The starting design is a 63-residue minibinder that lies against its target, a NUDIX domain protein from Alphaproteobacteria, mainly through its third helix. Every structure and outcome here is an in silico prediction, not a measurement.

Target sequence: MAQLYSAIDTRTSWFQNLLLLFRRPSRLQIAALCHRLRDGEREVLLVTTKSTHRWILPKGWPIMSLKAHHTAAVEAFEEAGVIGNAQKKPFASFQSHKGGEGGLQLRTEVLVFLVDVESTTSSFPDKDERDVRWLPIQEAMRLAGDPGLVKVLRKLENLPN

Starting design: MSELLARLFELAQDDDFDFKIFKRALEDYGVTGLSDETYFDFYQAFMAAYARYDFNGGFFRRR

Modelled complex:
Amino acid sequence: MAQLYSAIDTRTSWFQNLLLLFRRPSRLQIAALCHRLRDGEREVLLVTTKSTHRWILPKGWPIMSLKAHHTAAVEAFEEAGVIGNAQKKPFASFQSHKGGEGGLQLRTEVLVFLVDVESTTSSFPDKDERDVRWLPIQEAMRLAGDPGLVKVLRKLENLPN
Amino acid sequence: MSELLARLFELAQDDDFDFKIFKRALEDYGVTGLSDETYFDFYQAFMAAYARYDFNGGFFRRR
Repeated sequence: MAQLYSAIDTRTSWFQNLLLLFRRPSRLQIAALCHRLRDGEREVLLVTTKSTHRWILPKGWPIMSLKAHHTAAVEAFEEAGVIGNAQKKPFASFQSHKGGEGGLQLRTEVLVFLVDVESTTSSFPDKDERDVRWLPIQEAMRLAGDPGLVKVLRKLENLPN
Repeated sequence: MSELLARLFELAQDDDFDFKIFKRALEDYGVTGLSDETYFDFYQAFMAAYARYDFNGGFFRRR
């Protein structure tokens, strides 16, 4: 058995790459890239983390009963008061680091969905637990410290209107 | 196992792919008798691997 797997697996590069990913699995989070036009300028929404006050996208763990883009819409509402429609097609993903117990870094893949904003509300679950800001994309890139998030924001900036 | 992974990779290309479709594919392959939480743990690990591969080094970079 082991010899057969070794012979087959070493000769199929795409299959080998998939197996390696499963040997050290990453956790998955779903993020909402909420955007809108305000006075002809595209803005995006960032929130702060609760403890370190770093600027990030609204995000959370997948919800078993929901498709991923619906989870993105839920997180946008719960963390930032956004009411909108998440696009079904994922927009981007990036790997982020989240400190584990004892400072050990845990791999987390952040899957990002665009959210088309319909409205906002001041009555939402995380009100007063996080700062929430609408920002021009370039300002959002300056506030975001994570290179992966900066790349996602640049991707949005480069889309044709 | 390799056949299952290939099938999951194919299914994941569809925007409608979700936990229910993932679980069904595992069950059809004969991976049965697990709790929904266990299937969901596998789903999350698969989706993280697929997203990293699809956006940051996968076969379909032409998107």

The binder's third helix runs from the target's P62–M64 loop, past L28 and F22, to the P90–S93 stretch. Its first helix touches target F15, and the acidic loop that follows meets target K67, K88 and K89. Each candidate changes the working design, the best one so far.

## Candidate 1

What do F40Y, R52Y and F59Y do together? Binder F40 rests on target P62, I63 and M64, R52 lies against target E109, and F59 has no steady contact.

Affinity is expected to fall sharply, and no reliable pose emerges. A hydroxyl may suit the nonpolar patch under position 40 poorly, though any of the three changes could be responsible.

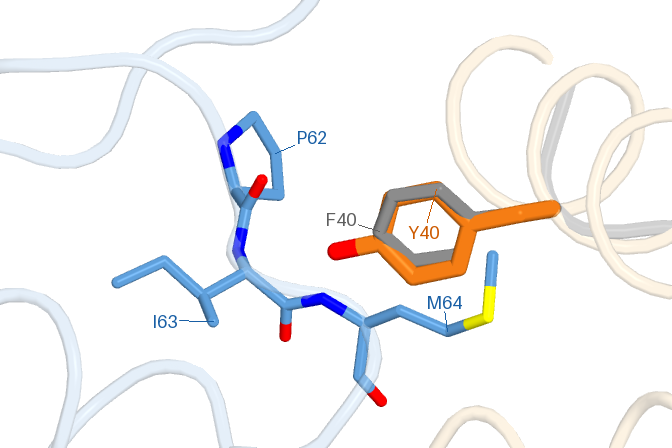
F40Y overlaid on the earlier pose by target P62, I63 and M64, with the old side chain gray, the new one orange and target residues blue. The close-ups each come from a single predicted structure, whose polar contacts are dashed; the text goes by what most predictions agree on, which may be fewer bonds.

## Candidate 2

How does F19L with A51S fare? Binder F19 leans on target M64, and the backbone of A51 hydrogen-bonds to target S93.

The pair is expected to reduce affinity greatly, leaving the binder's placement uncertain. Leucine may cover the methionine less well than a ring does, or serine may unsettle the third helix.

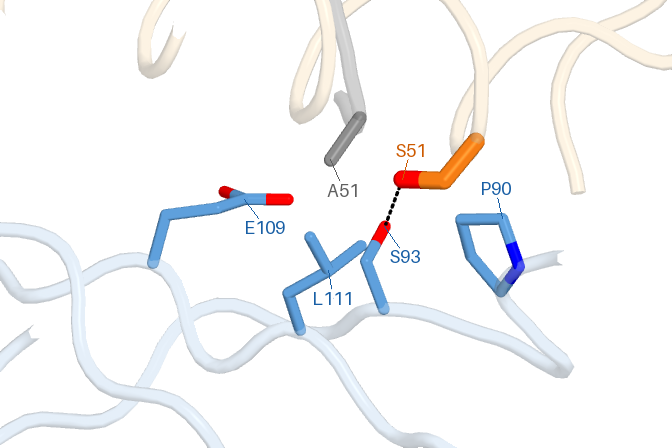
A51S near target P90, S93, E109 and L111.

## Candidate 3

What follows from S2W and D16Y? Binder S2 touches target F15, while D16 has a backbone hydrogen bond to target K67 and a salt bridge with K88.

Here the expected affinity drops. W2 spreads over target I8, F15 and L19. Y16 keeps the backbone bond but offers K88 only a hydrogen bond, and binder D18 stops packing against K67. Weaker pairing with these lysines may outweigh the added nonpolar contact.

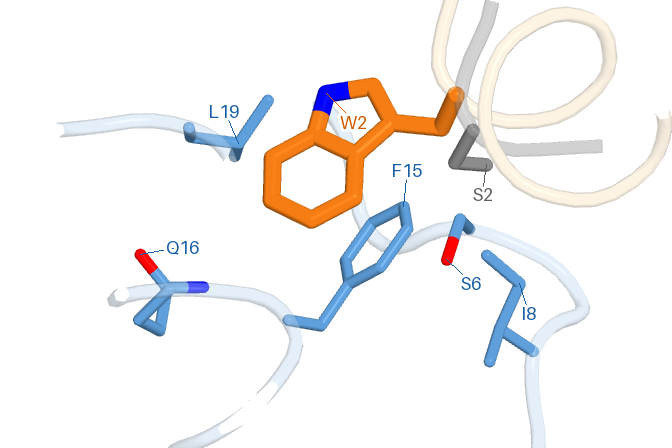
S2W among target S6, I8, F15, Q16 and L19.

## Candidate 4

What about F19Y and D36S? Both original binder residues lie against target M64.

These changes are expected to reduce affinity. Y19 stays on M64, but the shorter S36 only grazes it. The binder shifts, bringing V31 onto target W14 while S2 leaves target F15 and Y53 leaves target L21. Thinner cover of M64 may contribute.

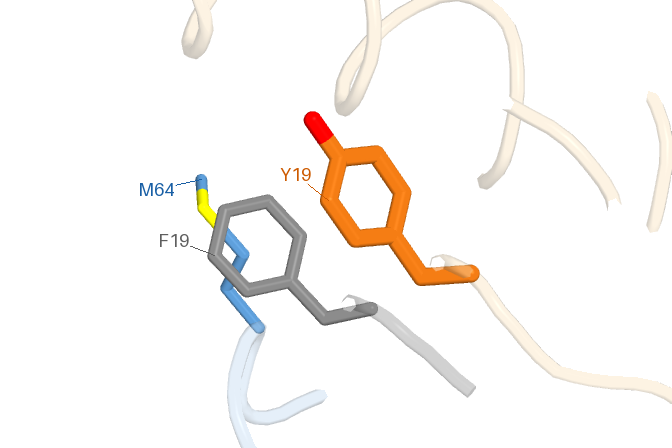
F19Y beside target M64.

## Candidate 5

What happens with D15E and A48Y? Binder D15 touches target K88 and K89, and A48 sits against target S26 and L28.

A large loss of affinity is expected, with no dependable pose. Since D15E preserves the charge, the likelier cause is a tyrosine ring crowding the spot where alanine sits.

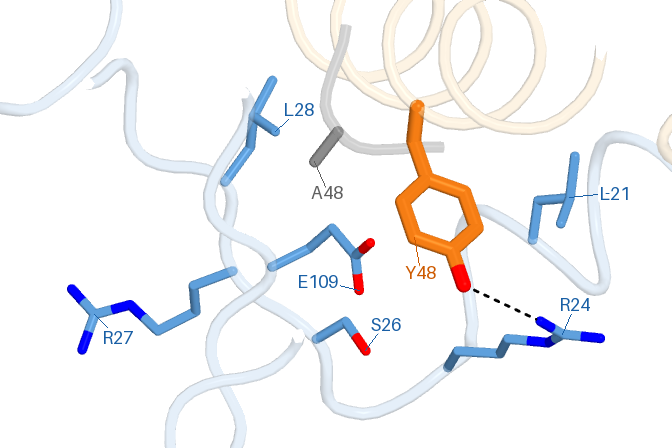
A48Y near target L21, R24, S26, R27, L28 and E109.

## Candidate 6

How do F19L, A49S, R52L and F59I combine? Binder F19, A49 and R52 touch target M64, L21 and E109 respectively, and F59 has no regular partner.

They are expected to reduce affinity severely, and the complex cannot be modelled with confidence. A polar serine beside a leucine and a nonpolar leucine beside a glutamate are both plausible mismatches, and F19L again cannot be ruled out.

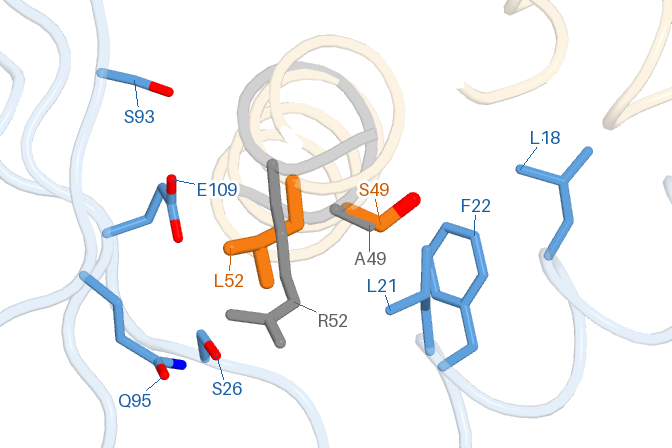
R52L and A49S overlaid on the earlier pose, near target L21, F22 and E109.

## Candidate 7

What comes of E37L, F40V and A48H? Binder E37 brushes target M64, F40 covers target P62–M64, and A48 meets target S26 and L28.

Expected affinity falls steeply, and no convincing pose is found. Valine may be too small for position 40, and histidine too large for position 48.

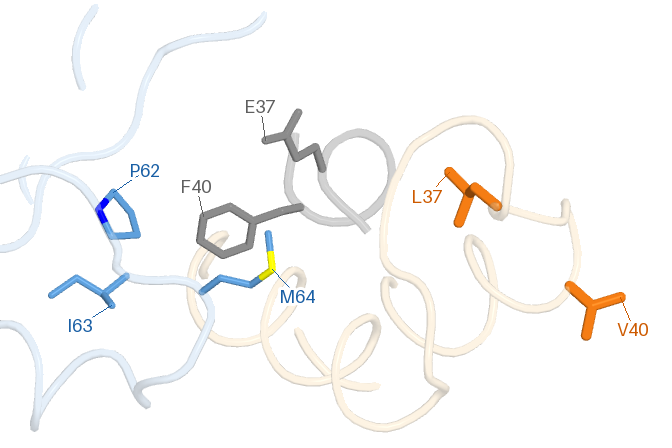
F40V and E37L overlaid on the earlier pose, by target P62, I63 and M64.

## Candidate 8

What is the effect of D16Y, F19L and R63K? Binder D16 bonds with target K67 and K88, F19 touches target M64, and R63 makes no lasting contact.

The set is expected to reduce affinity greatly, with the pose unresolved. All three candidates containing F19L end this way, which casts suspicion on it, although it never appears alone and D16Y also removes a salt bridge.

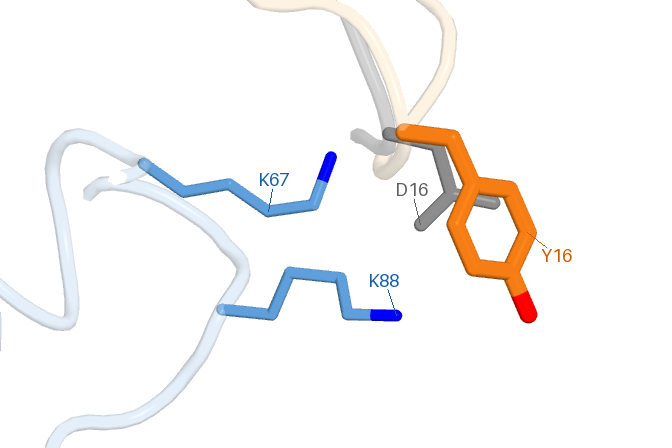
D16Y overlaid on the earlier pose, beside target K67 and K88.

## Candidate 9

What do F42L and F59P bring? Neither binder phenylalanine, one in the third helix and one in the tail, touches the target steadily.

The pair is expected to enhance affinity, and this candidate becomes the working design. L42 just reaches target F22 and P59 has no steady partner, so contacts do not explain the gain. Proline may help by restricting the tail's motion.

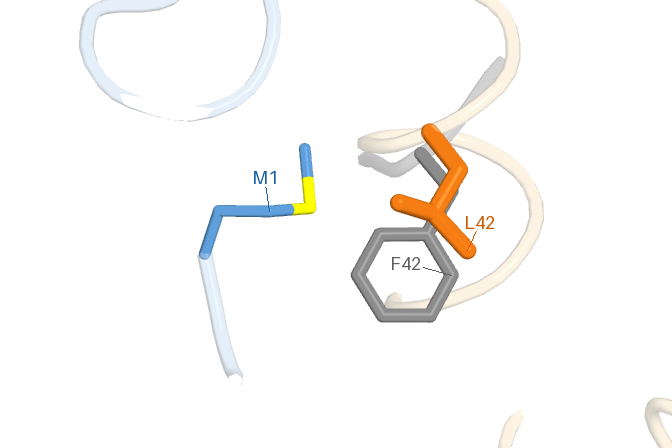
F42L with the target's M1.

## Candidate 10

How does the binder respond to Q44T, G58E and R61Y? Its Q44 rests on target P62, G58 has no stable contact, and R61 lies near the like-charged target K89.

A gain in affinity is expected, so all three are carried forward. The pose shifts, with T44 touching target L28 as well as P62, and Y61 lying on target L20 and L21. E58 finds no steady partner. Binder M1 reaches target L18 and L21, and A48 reaches target E109. Trading charge repulsion for nonpolar packing probably helps, though no change is isolated.

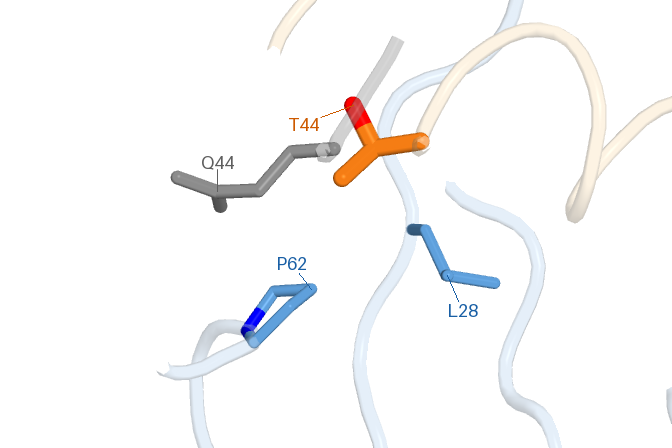
Q44T beside target L28 and P62.

## Candidate 11

What do D18L and A48V do? Binder D18 forms a salt bridge with target K67, and A48 fits against target S26, L28 and E109.

Affinity is expected to suffer badly, and no trustworthy pose remains. Leucine cannot pair with the lysine's charge, and branched valine may be too bulky at position 48.

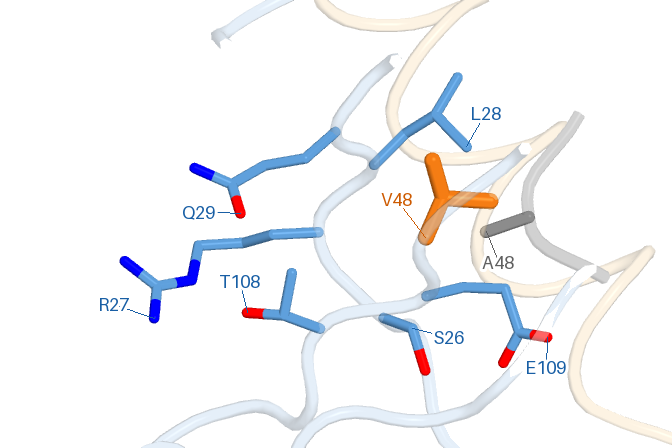
A48V overlaid on the earlier pose, near target S26, L28 and E109.

## Candidate 12

What results from E37K, T38E, N56H and F60V? Binder E37 grazes target M64, T38 touches target F15, N56 skims target S93, E109 and K151, and F60 rests on target F22.

Together they are expected to enhance affinity, and all four join the working design. K37 and E38 keep their predecessors' contacts. H56 hydrogen-bonds to the backbone of target S93, which binder F55 now packs against, while A51 loses its bond to that serine. Binder V60 and R62 form backbone-to-backbone hydrogen bonds with target R23 and L21 respectively. This anchoring of the tail may explain the gain.

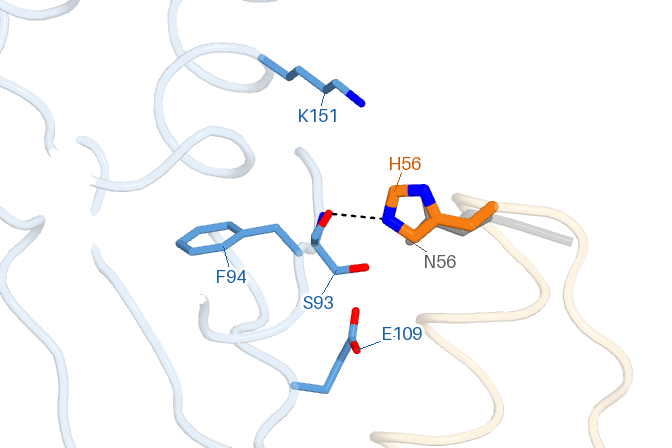
N56H near target S93, F94, E109 and K151.

## Candidate 13

How do F40Y, F55Y, P59F and Y61R turn out? Binder F40 covers target P62–M64, F55 covers target P90–S93, P59 touches target R23, and Y61 now lies on target F22.

They are expected to reduce affinity sharply, with no clear placement. The two added hydroxyls may be costly to bury, and the tail changes may disturb its packing.

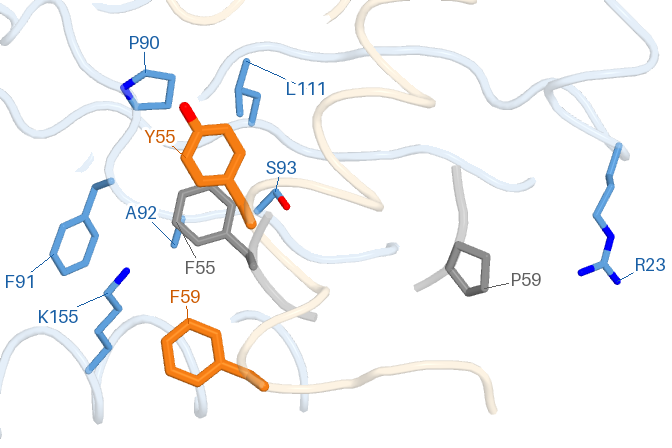
F55Y and P59F near target R23, P90–S93, L111 and K155.

## Candidate 14

What about F55L with R62S? Binder F55 spans target P90–S93, while R62 lies along target L20 and L21 and hydrogen-bonds to both backbones.

The expected reduction in affinity is large. L55 reaches only target A92 and S93, and S62 has no steady contact. Binder P59 and V60 both let go of target R23, although H56 gains a bond to S93. Smaller side chains appear to loosen both the helix end and the tail.

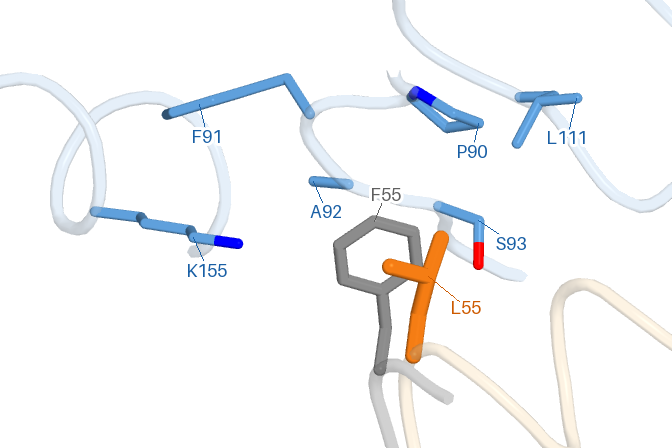
F55L by target P90–S93, L111 and K155.

## Candidate 15

What follows from F40Y, A48S, H56D and P59F? Binder F40 sits on target P62–M64, A48 on target S26 and L28, and P59 on target R23, while H56 bonds to target S93's backbone.

Affinity is expected to drop far, and the pose is indeterminate. F40Y recurs as a suspect, but serine also adds polarity beside L28, and aspartate cannot donate a hydrogen bond as histidine can.

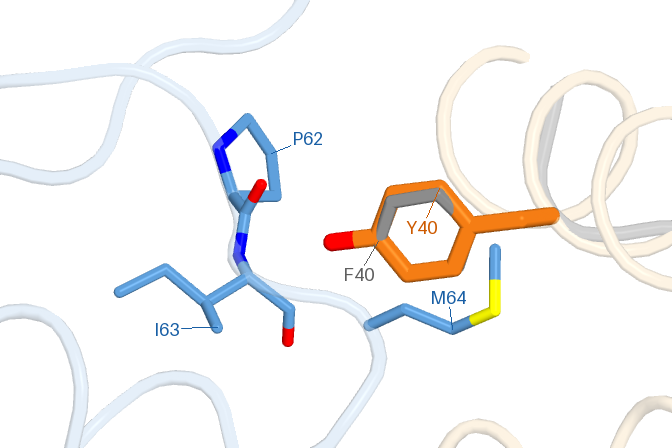
F40Y overlaid on the earlier pose, against target P62, I63 and M64.

## Candidate 16

What do E3A and F9V do? Both positions are in the binder's first helix, without steady target contacts.

Expected affinity is essentially unchanged, and the working design stays as it is. Neither new residue engages the target, which probably explains the tolerance, though binder F55 slips off target S93.

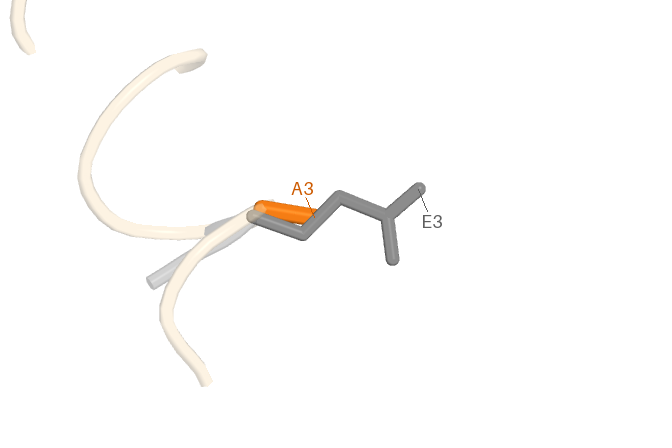
E3A, with no target residue close enough to draw.

## Candidate 17

How do K37E, L42I, M47S and P59K fare? Binder K37 brushes target M64, L42 now nestles against target F15, L18 and L19, M47 touches target L28, and P59 touches target R23.

This combination is expected to reduce affinity heavily. I42 retains only F15, S47 scarcely reaches L28, and E37 and K59 have no steady contacts. Losing nonpolar packing at several sites is the likely cost.

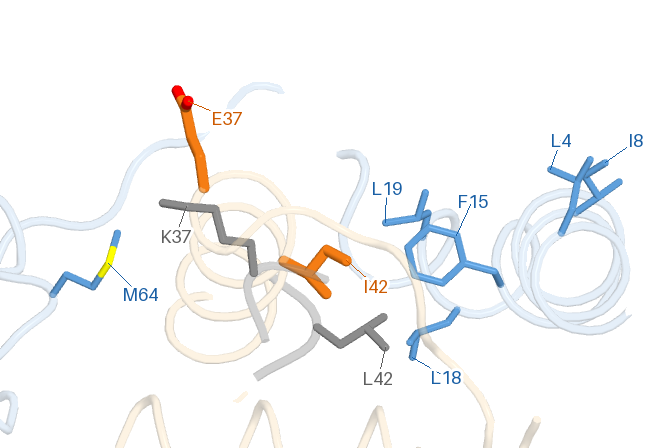
L42I and K37E near target F15, L18, L19 and M64.

## Candidate 18

What comes of F40T, F55G and H56T? Binder F40 and F55 cover the target's P62–M64 and P90–S93 stretches, and H56 bonds to target S93's backbone.

A steep decline in affinity is expected, without a credible pose. Removing both rings probably leaves the third helix poorly supported on either side of its middle.

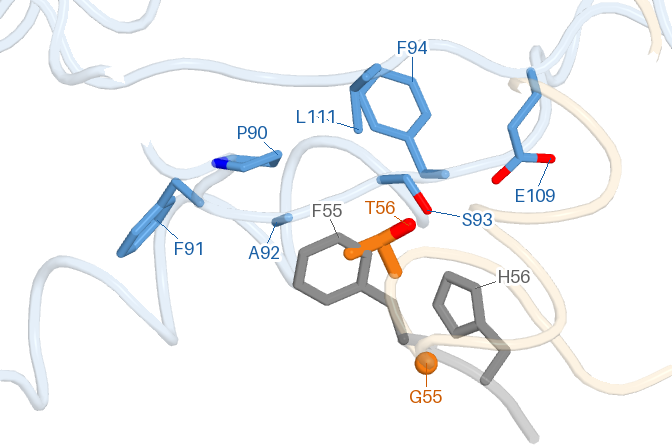
F55G and H56T overlaid on the earlier pose, near target P90–F94, E109 and L111.

## Candidate 19

What happens with K37D, D41R, L42I and R52Y? Binder K37 grazes target M64, D41 touches target F15, and L42 meets target F15, L18 and L19. R52 forms a salt bridge with target E109, close to the like-charged target R24.

The changes are expected to reduce affinity. D37 still grazes M64, R41 loses its contact, I42 again keeps only F15, and Y52 lies on target Q95 and E109 without a salt bridge. The pose shifts, and binder D18 and A51 gain contacts while M1, A45 and P59 lose some. Poorer cover of the target's helix and the lost charge pair may both contribute.

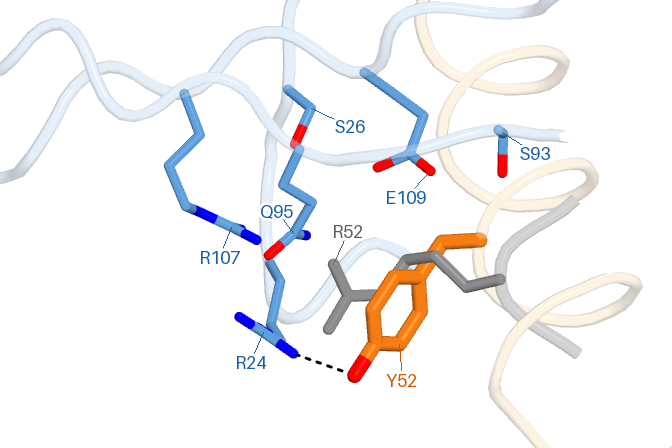
R52Y near target R24, Q95 and E109.

## What the predictions favor

The best design is candidate 12, which carries E37K, T38E, F42L, Q44T, N56H, G58E, F59P, F60V and R61Y. It has a confidently modelled interface and is expected to bind far more strongly than the start.

Final design: MSELLARLFELAQDDDFDFKIFKRALEDYGVTGLSDKEYFDLYTAFMAAYARYDFHGEPVYRR

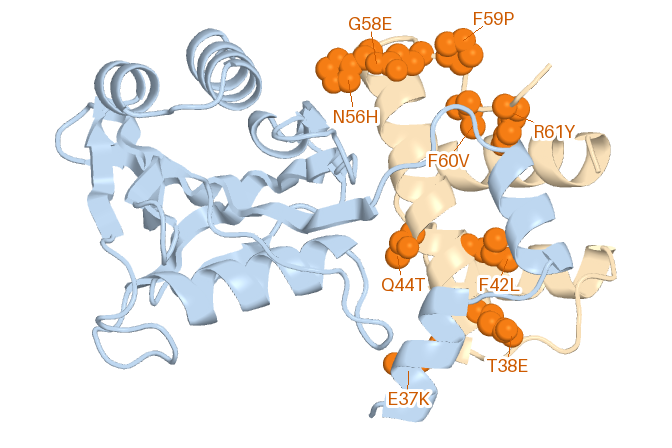
The final complex, with the target pale blue, the binder pale orange and side chains that differ from the start as orange spheres.

Because changes come in groups, these preferences are inferences. The predictions favor phenylalanines at binder positions 19, 40 and 55, over target M64, P62–M64 and P90–S93 respectively. Between those patches, they favor a small alanine at 48 and methionine at 47 against target L28. Leucine at 42 covers the target's F15, L18 and L19 more fully than isoleucine.

Around this nonpolar core, the favored design pairs binder D16, D18, R52 and E58 with target K88, K67, E109 and R24 respectively. Binder H56 bonds to target S93's backbone, and the tail, from P59 to R62, follows target L20–R23 through packing and backbone hydrogen bonds.

The predictions argue against shrinking the three phenylalanines or adding hydroxyls to them, enlarging A48, giving up the salt bridges to target K67, K88 and E109, or shortening R62.